The target is a bacterial plasmid stabilization protein.

Target sequence: MKSIRFLSIASQELIDAATYYDEQAQGLGEKFLNRVQSAVAQLEVQPEVWPLINSNIHRMLIRQFPFALLYRIEENEVIVLAVMHLKREPKYWVNRCQ

Starting nanobody, numbered sequentially along its chain: EVQLVESGGGLVQAGGSLRLSCAASGSGFEFILSRWYRQAPGKQRELVASILSNGKTKYVDSVKGRFTISRDNAENTLYLQMNSLKPEDTAVYYCWDWLFRGRPGYYWGQGTQVTVSS

Predicted structure:
């Protein structure tokens, strides 16, 4: 299993999204966080199975929410670069880890 | 590992007050969403109150105006101030934290007993 690490800006995106959903309906932020945790667990086991969107960045869609995890696989860890809303500008994240 | 430890429970007469604490052990974590749940004998665990990292709170209707959830980030401690207690508030109270320490995770406390006598 590989360890998972979020960039601080990706962590903030996660917090912002969860806060938004909890403001919309009781329990919705928790539901979103549960889906993210399920996705992270799958990345720990087999991060290679989700599609590449360029030479080295993968995208994993979050079930039932319009978000994706964008991540890079390193030798000993998976680095999550973004918790991206699918309607956001497609390449807004490209300068986060070059 | 993060461990959550509740304290402050006990026996109190109806109309009284208690303040529950939930201390998180360890360091290097950032709280996202925290909650208090309670479970009366023979019943399912129910949500009581929640607080987001931005300070926004929500309460179940049965405790609004009587209970206040808060957090002291410097002490990594979640609180529940319970006023105007009723026998119906008798339960084991659990804290629950969704927090970030390199990665997101959920943690439950072990519970503290609150007993309200009439």
């Amino acid at each position: 299993m590989k360890s998972i690490r979020f960039l601080s800006i990706a962590s903030q995106e996660l917090i912002d999204a969860a806060t938004y959903y909890d403001e919309q309906a009781q329990g919705l932020g928790e539901k979103f966080l549960n889906r993210v945790q399920s996705a992270v667990a799958q990345l720990e086991v087999q991060p290679e199975v989700w599609p590449l969107i360029n030479s080295n960045i993968h995208r994993m869609l979050i079930r039932q929410f319009p978000f994706a995890l964008l991540y890079r696989i390193e030798e000993n860890e998976v680095i999550v670069l973004a918790v991206m809303h699918l309607k956001r500008e497609p390449k807004y994240w490209v300068n986060r880890c070059q | 590992e993060v461990q959550l430890v509740e304290s402050g429970g006990g026996l109190v007469q109806a109309g009284g007050s208690l303040r529950l604490s939930c201390a998180a052990s360890g360091s290097g974590f950032e709280f996202i969403l925290s909650r208090w749940y309670r479970q009366a004998p023979g019943k399912q665990r129910e949500l009581v109150a929640s607080i987001l990292s931005n300070g926004k709170t929500k309460y179940v209707d049965s405790v609004k105006g009587r209970f206040t959830i808060s957090r002291d980030n410097a002490e990594n401690t979640l609180y529940l101030q319970m006023n105007s207690l009723k026998p119906e508030d008798t339960a084991v109270y659990y804290c629950w934290d969704w927090l970030f320490r390199g990665r997101p995770g959920y943690y439950w406390g072990q519970g503290t007993q609150v007993t309200v006598s009439s």

All structures here, and all verdicts on binding, are computed rather than measured.

## Round 1

If the binder changes serine 53 to valine and phenylalanine 100 to valine, is it predicted to hold the target more firmly? Yes, and this becomes the running best.

The starting nanobody cannot be placed reliably on the target. Now Val53 in CDR2 grazes target Ile15 and Thr19, while Val100 in CDR3 brushes target Ser11 and Leu14. Such light contacts do little to explain the gain.

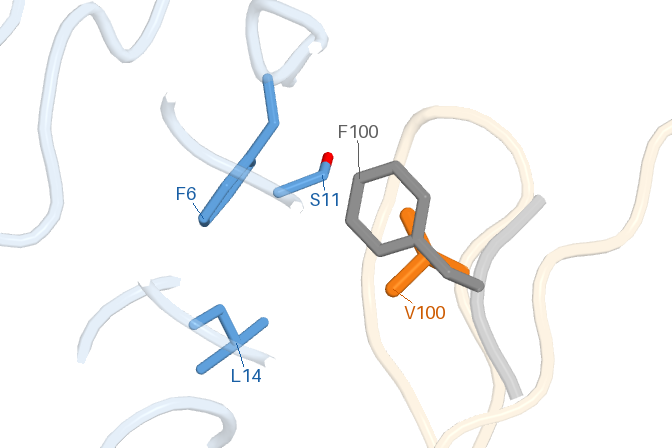
Phenylalanine 100 (gray) to valine (orange), with target Phe6, Ser11 and Leu14 in blue. Here and below, any dashes link polar atoms that lie close in one sampled model; the text follows the consensus of the predictions, so the two can differ.

## Round 2

True or false: changing lysine 56 to serine and tryptophan 98 to leucine beats the running best in predicted binding. False, it underperforms and is dropped.

Binder Lys56 rests against target Glu23, and Trp98 against target Leu14 and Leu33. The variant has no dependable placement, perhaps because leucine covers that hydrophobic surface less fully than a ring.

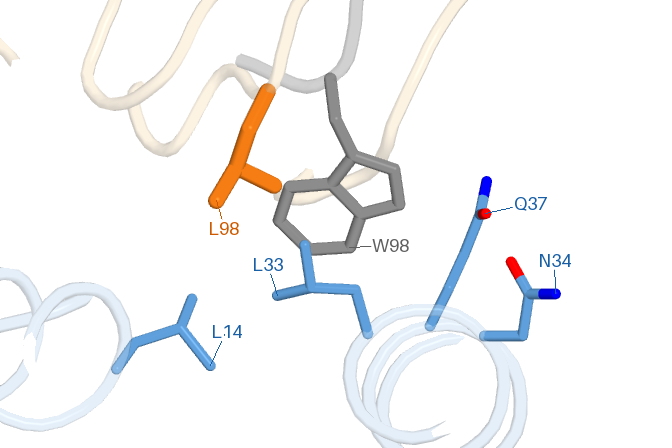
Tryptophan 98 to leucine, with target Leu14, Leu33, Asn34 and Gln37.

## Round 3

Would glutamate 30 to glutamine with tyrosine 106 to tryptophan be a predicted gain or loss for the binder? Neither, so the running best stays.

Binder position 30 goes from grazing target Ile15 to packing against it. Trp106 keeps tyrosine's contact with target Gln37, adds a hydrogen bond to it and reaches Val40. However, the binder shifts and loses contacts with target Thr19, Asp22 and Glu30, which may cancel the benefit.

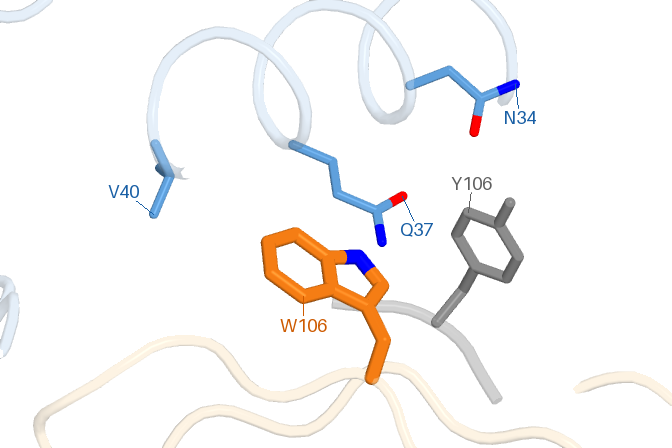
Tyrosine 106 to tryptophan, with target Asn34, Gln37 and Val40.

## Round 4

With lysine 58 to asparagine and valine 100 to isoleucine, is a firmer hold expected? Yes, and both carry forward.

Binder position 58 trades a salt bridge and hydrogen bond with target Asp22 for packing against Gln26. The larger Ile100 settles against target Ser11, and binder Asn54 meets target Thr19. Closer packing may outweigh the lost charge pair.

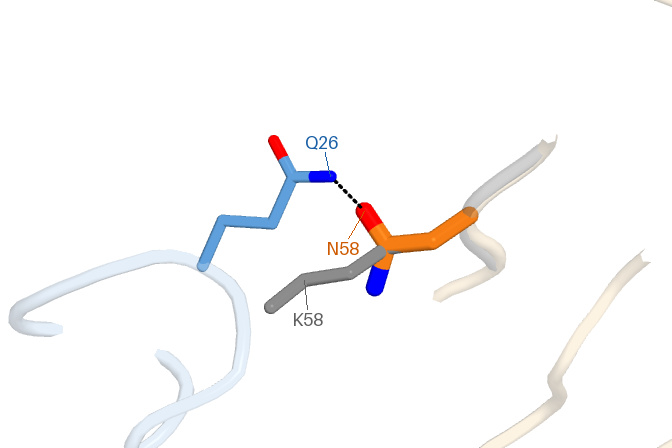
Lysine 58 to asparagine, overlaid in one pose, with target Gln26.

## Round 5

True or false: tryptophan 98 to phenylalanine with tyrosine 106 to aspartate improves modelled binding. True, and both are kept.

The smaller Phe98 retains target Leu33 but releases Leu14, while Asp106 hydrogen-bonds to target Gln37, where tyrosine only packs. Contacts with target Thr19 and Val40 disappear elsewhere. Aspartate suits an amide partner, but Trp106 also bonds to Gln37 without a net gain, so the cause is uncertain.

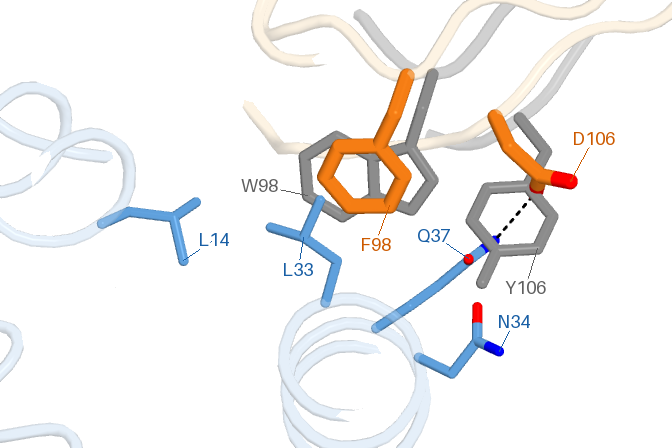
Tryptophan 98 to phenylalanine and tyrosine 106 to aspartate, with target Leu14, Leu33 and Gln37.

## Round 6

Is leucine 33 to alanine with isoleucine 100 to phenylalanine a gain or a loss for computed binding? A large loss, and neither is kept.

Binder Leu33 in CDR1 lies against target Glu30 and Leu33, and Ile100 against target Ser11 and Leu14. The variant's placement becomes uncertain: alanine may leave a gap, or phenylalanine may be too bulky.

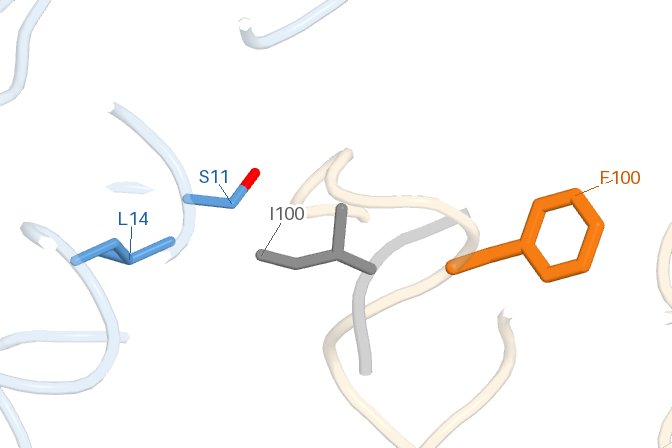
Isoleucine 100 to phenylalanine, with target Ser11 and Leu14.

## Round 7

Does changing proline 104 to alanine give a firmer predicted grip? Yes, and this lone substitution joins the running best.

Pro104 packs against target Phe6, Leu14 and Val40. Ala104 contacts target Ile4 and Phe6 and forms a backbone hydrogen bond with Ile4, plausibly because it has the backbone NH that proline lacks. The binder shifts, giving up some packing on target Glu30 and Leu33, while its Arg35 and Ser50 gain hydrogen bonds to target Asn34 and Glu30, respectively.

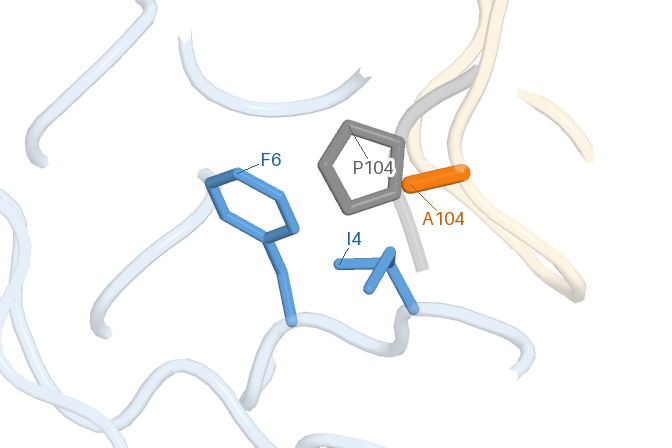
Proline 104 to alanine, overlaid in one pose, with target Ile4 and Phe6.

## Round 8

True or false: glycine 28 to aspartate with lysine 56 to arginine is expected to outperform the running best. True, and both carry forward.

Arg56 preserves lysine's salt bridge to target Asp22 and also packs against it, which its broad charged group may favor. Binder Asn58 loses a hydrogen bond to target Glu30. Position 28 makes no lasting contact either way, though an indirect effect is possible.

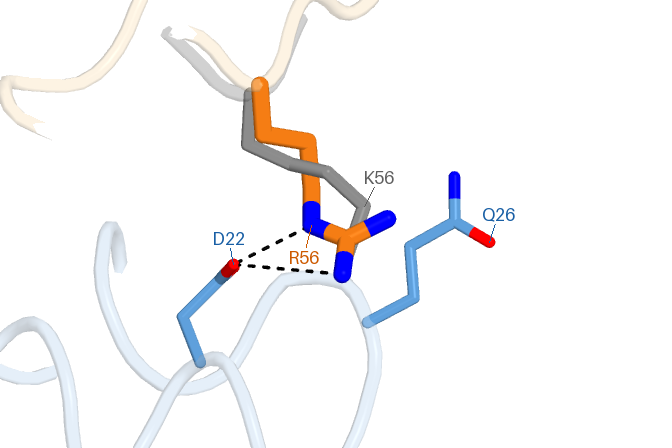
Lysine 56 to arginine, with target Asp22 and Gln26.

## Round 9

Would arginine 35 to threonine with valine 53 to arginine raise or lower predicted binding? It falls sharply, so the running best stands.

Arg35 forms a salt bridge with target Glu30 and a hydrogen bond with Asn34, while Val53 sits against target Ile15. No reliable arrangement emerges for the variant. Threonine is short and uncharged, and arginine is probably a poor neighbor for hydrophobic Ile15.

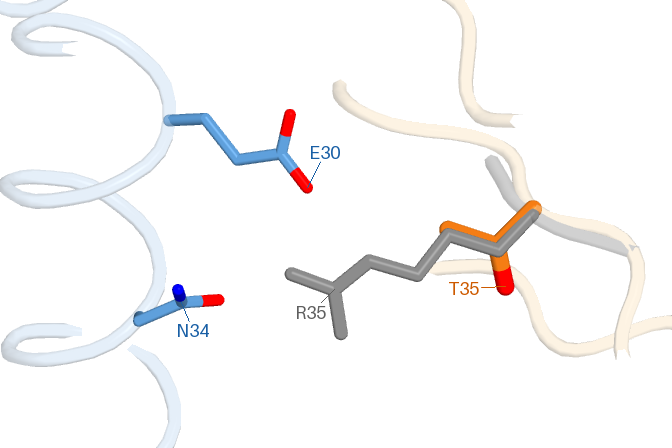
Arginine 35 to threonine, overlaid in one pose, with target Glu30 and Asn34.

## Round 10

Given leucine 33 to tyrosine and asparagine 54 to glycine, does the modelled binder hold more firmly? No, less firmly, and both are discarded.

Tyr33 keeps leucine's partners and adds hydrogen bonds to target Glu30 and Asn34, but binder Arg35 loses its salt bridge to that glutamate. Gly54 gives up asparagine's hydrogen bond to target Asp22, which binder Leu52 also leaves. The new bonds apparently do not repay these losses.

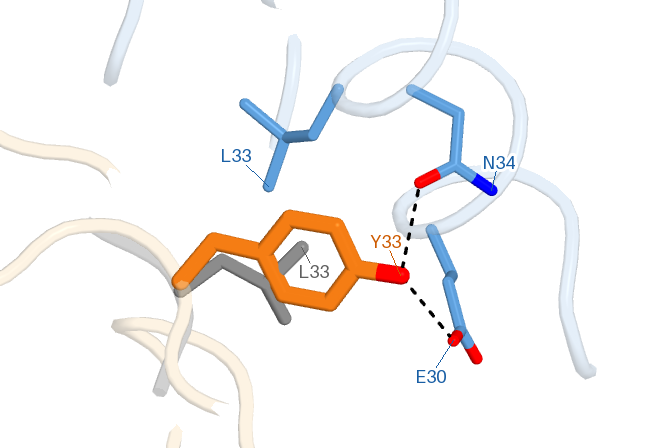
Binder leucine 33 to tyrosine, with target Glu30, Leu33 and Asn34.

## Round 11

True or false: leucine 99 to phenylalanine with arginine 101 to glycine strengthens computed binding. True, and both are retained.

Leu99 has no steady partner, whereas Phe99 packs against target Phe6, Ser11 and Leu14, partly taking over from binder Ile100. Position 101 has no steady contact in either form, but glycine's flexibility may help the loop settle: binder Gly102 gains a backbone hydrogen bond with target Phe6, and binder Arg103 bonds to target Ser3.

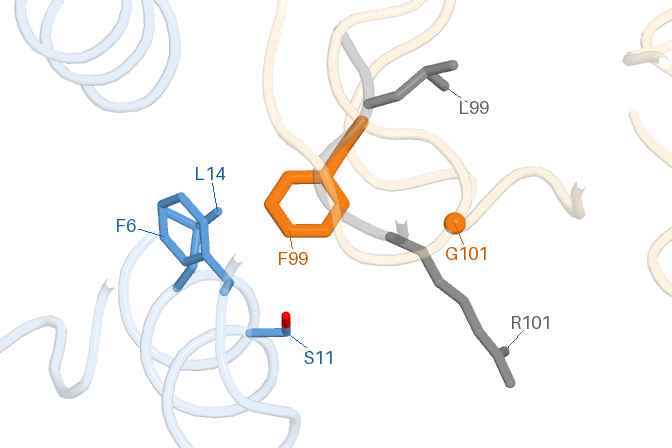
Leucine 99 to phenylalanine and arginine 101 to glycine, with target Phe6, Ser11 and Leu14.

## Round 12

Is asparagine 54 to proline with phenylalanine 99 to glutamate a predicted gain or loss? A large loss, leaving the running best unchanged.

Pro54 loses the hydrogen bond to target Asp22. Glu99 abandons target Phe6, Ser11 and Leu14, making only a backbone hydrogen bond to Gln37. That mostly hydrophobic patch probably disfavors a charge.

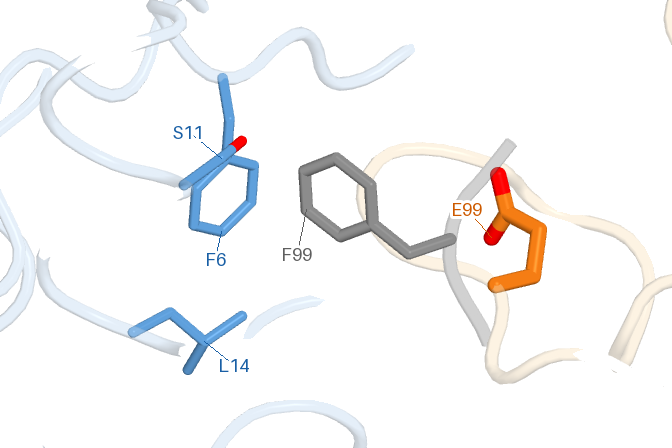
Phenylalanine 99 to glutamate, with target Phe6, Ser11 and Leu14.

## Round 13

After arginine 35 to threonine and phenylalanine 99 to valine, is the expected hold firmer? No, it is weaker, and neither stays.

Thr35 loses the links to target Glu30 and Asn34, and Val99 loses the ring's packing. The bonds from binder Gly102 and Arg103 to target Phe6 and Ser3 also vanish. Since valine and leucine both miss the patch, position 99 seems to need more than hydrophobicity.

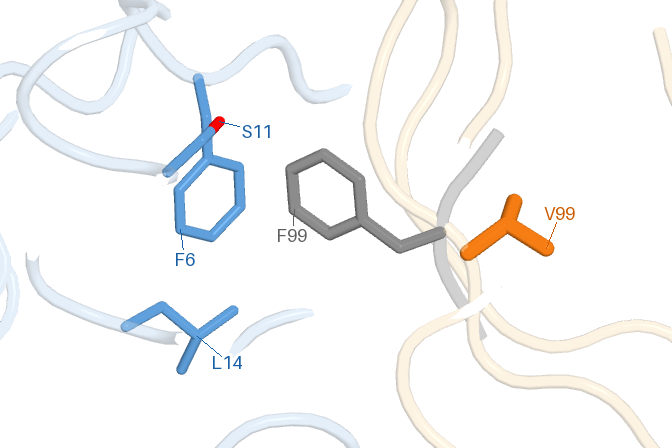
Phenylalanine 99 to valine, with target Phe6, Ser11 and Leu14.

## Round 14

True or false: phenylalanine 98 to glutamine with alanine 104 to lysine surpasses the running best in predicted binding. False, it falls far behind and is set aside.

Phe98 packs against target Val36 and Gln37, whereas Gln98 only skims that helix. Lys104 just reaches target Glu44, losing alanine's backbone bond with Ile4 and its packing against Phe6 and Val40. Both polar replacements may fit poorly on these largely nonpolar surfaces.

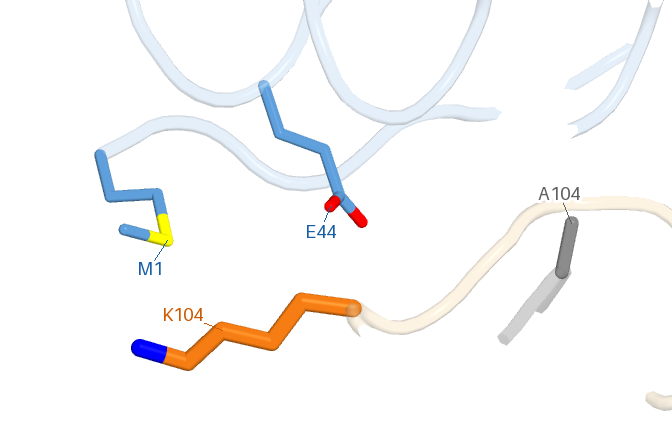
Alanine 104 to lysine, overlaid in one pose, with target Met1 and Glu44.

## Round 15

Would leucine 33 to asparagine with valine 53 to leucine help or hurt modelled binding? It hurts greatly, and the pair is dropped.

Binder Leu33 covers target Glu30 and Leu33, and Val53 meets target Ile15, but the variant cannot be positioned with confidence. Added polarity at 33 or extra bulk at 53 could be responsible.

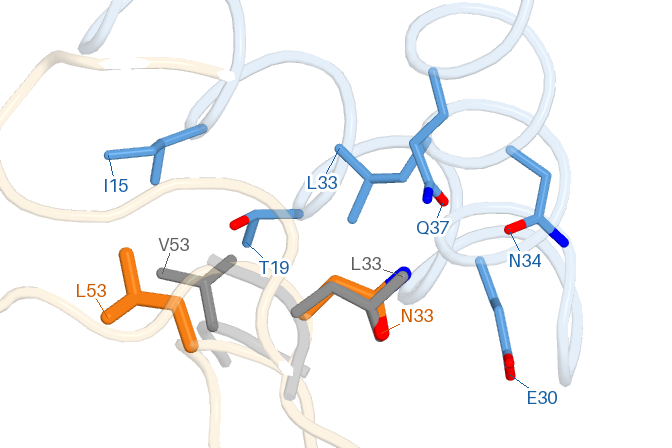
Binder leucine 33 to asparagine and valine 53 to leucine, with target Ile15, Thr19, Glu30 and Leu33.

## Round 16

With leucine 33 to asparagine and tryptophan 96 to phenylalanine, is the binder predicted to hold more firmly? No, far less firmly, so neither is adopted.

Asn33 keeps target Glu30 but loses target Leu33, and Phe96 scarcely reaches target Gln37, where tryptophan packs. Binder Arg35 also loses its salt bridge. Two poor results cast suspicion on Asn33, though it is never tested alone.

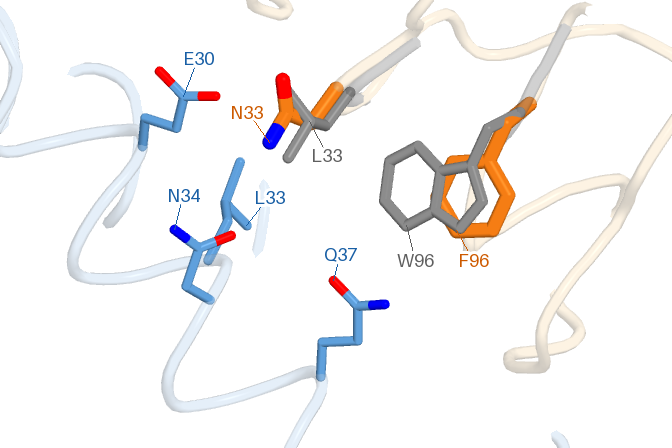
Binder leucine 33 to asparagine and tryptophan 96 to phenylalanine, with target Glu30, Leu33 and Gln37.

## The overall best

The round 11 design is predicted to bind far better than the start, with a confidently modelled interface.

Its sequence: EVQLVESGGGLVQAGGSLRLSCAASGSDFEFILSRWYRQAPGKQRELVASILVNGRTNYVDSVKGRFTISRDNAENTLYLQMNSLKPEDTAVYYCWDFFIGGRAGDYWGQGTQVTVSS

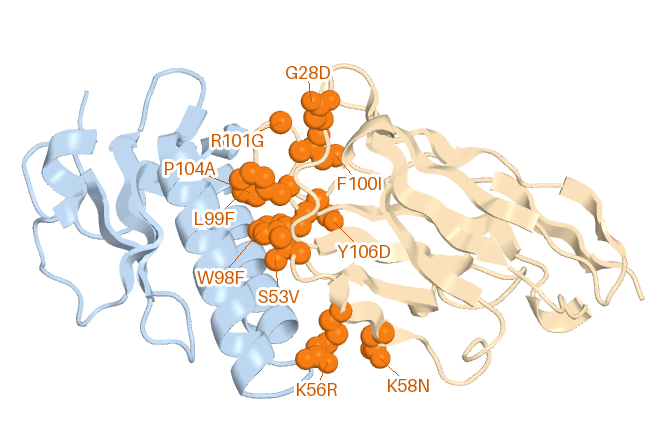
The final complex, with the target pale blue, the binder pale orange and side chains that differ from the start as orange spheres.

## What this target wants

Along the target's helices, the predictions favor hydrophobic binder residues: Leu33 against target Leu33, Val53 against Ile15, and aromatic Trp96 and Phe98 around Gln37. Binder Phe99 covers the patch at target Phe6 and Leu14.

They also favor positive charges and hydrogen-bond donors opposite the target's acids: binder Arg35 and Ser50 for Glu30, and binder Arg56 and Asn54 for Asp22. In CDR3, small Gly102 and Ala104 pair with the target strand's backbone at Phe6 and Ile4, while Arg103 forms a salt bridge with target Glu77.

The predictions disfavor proline or lysine at binder position 104, nonaromatic residues at 98 and 99, phenylalanine at 100, and replacing Leu33, Arg35, Val53 or Asn54. Apart from proline 104, these warnings come from paired substitutions, so each residue's share remains an inference.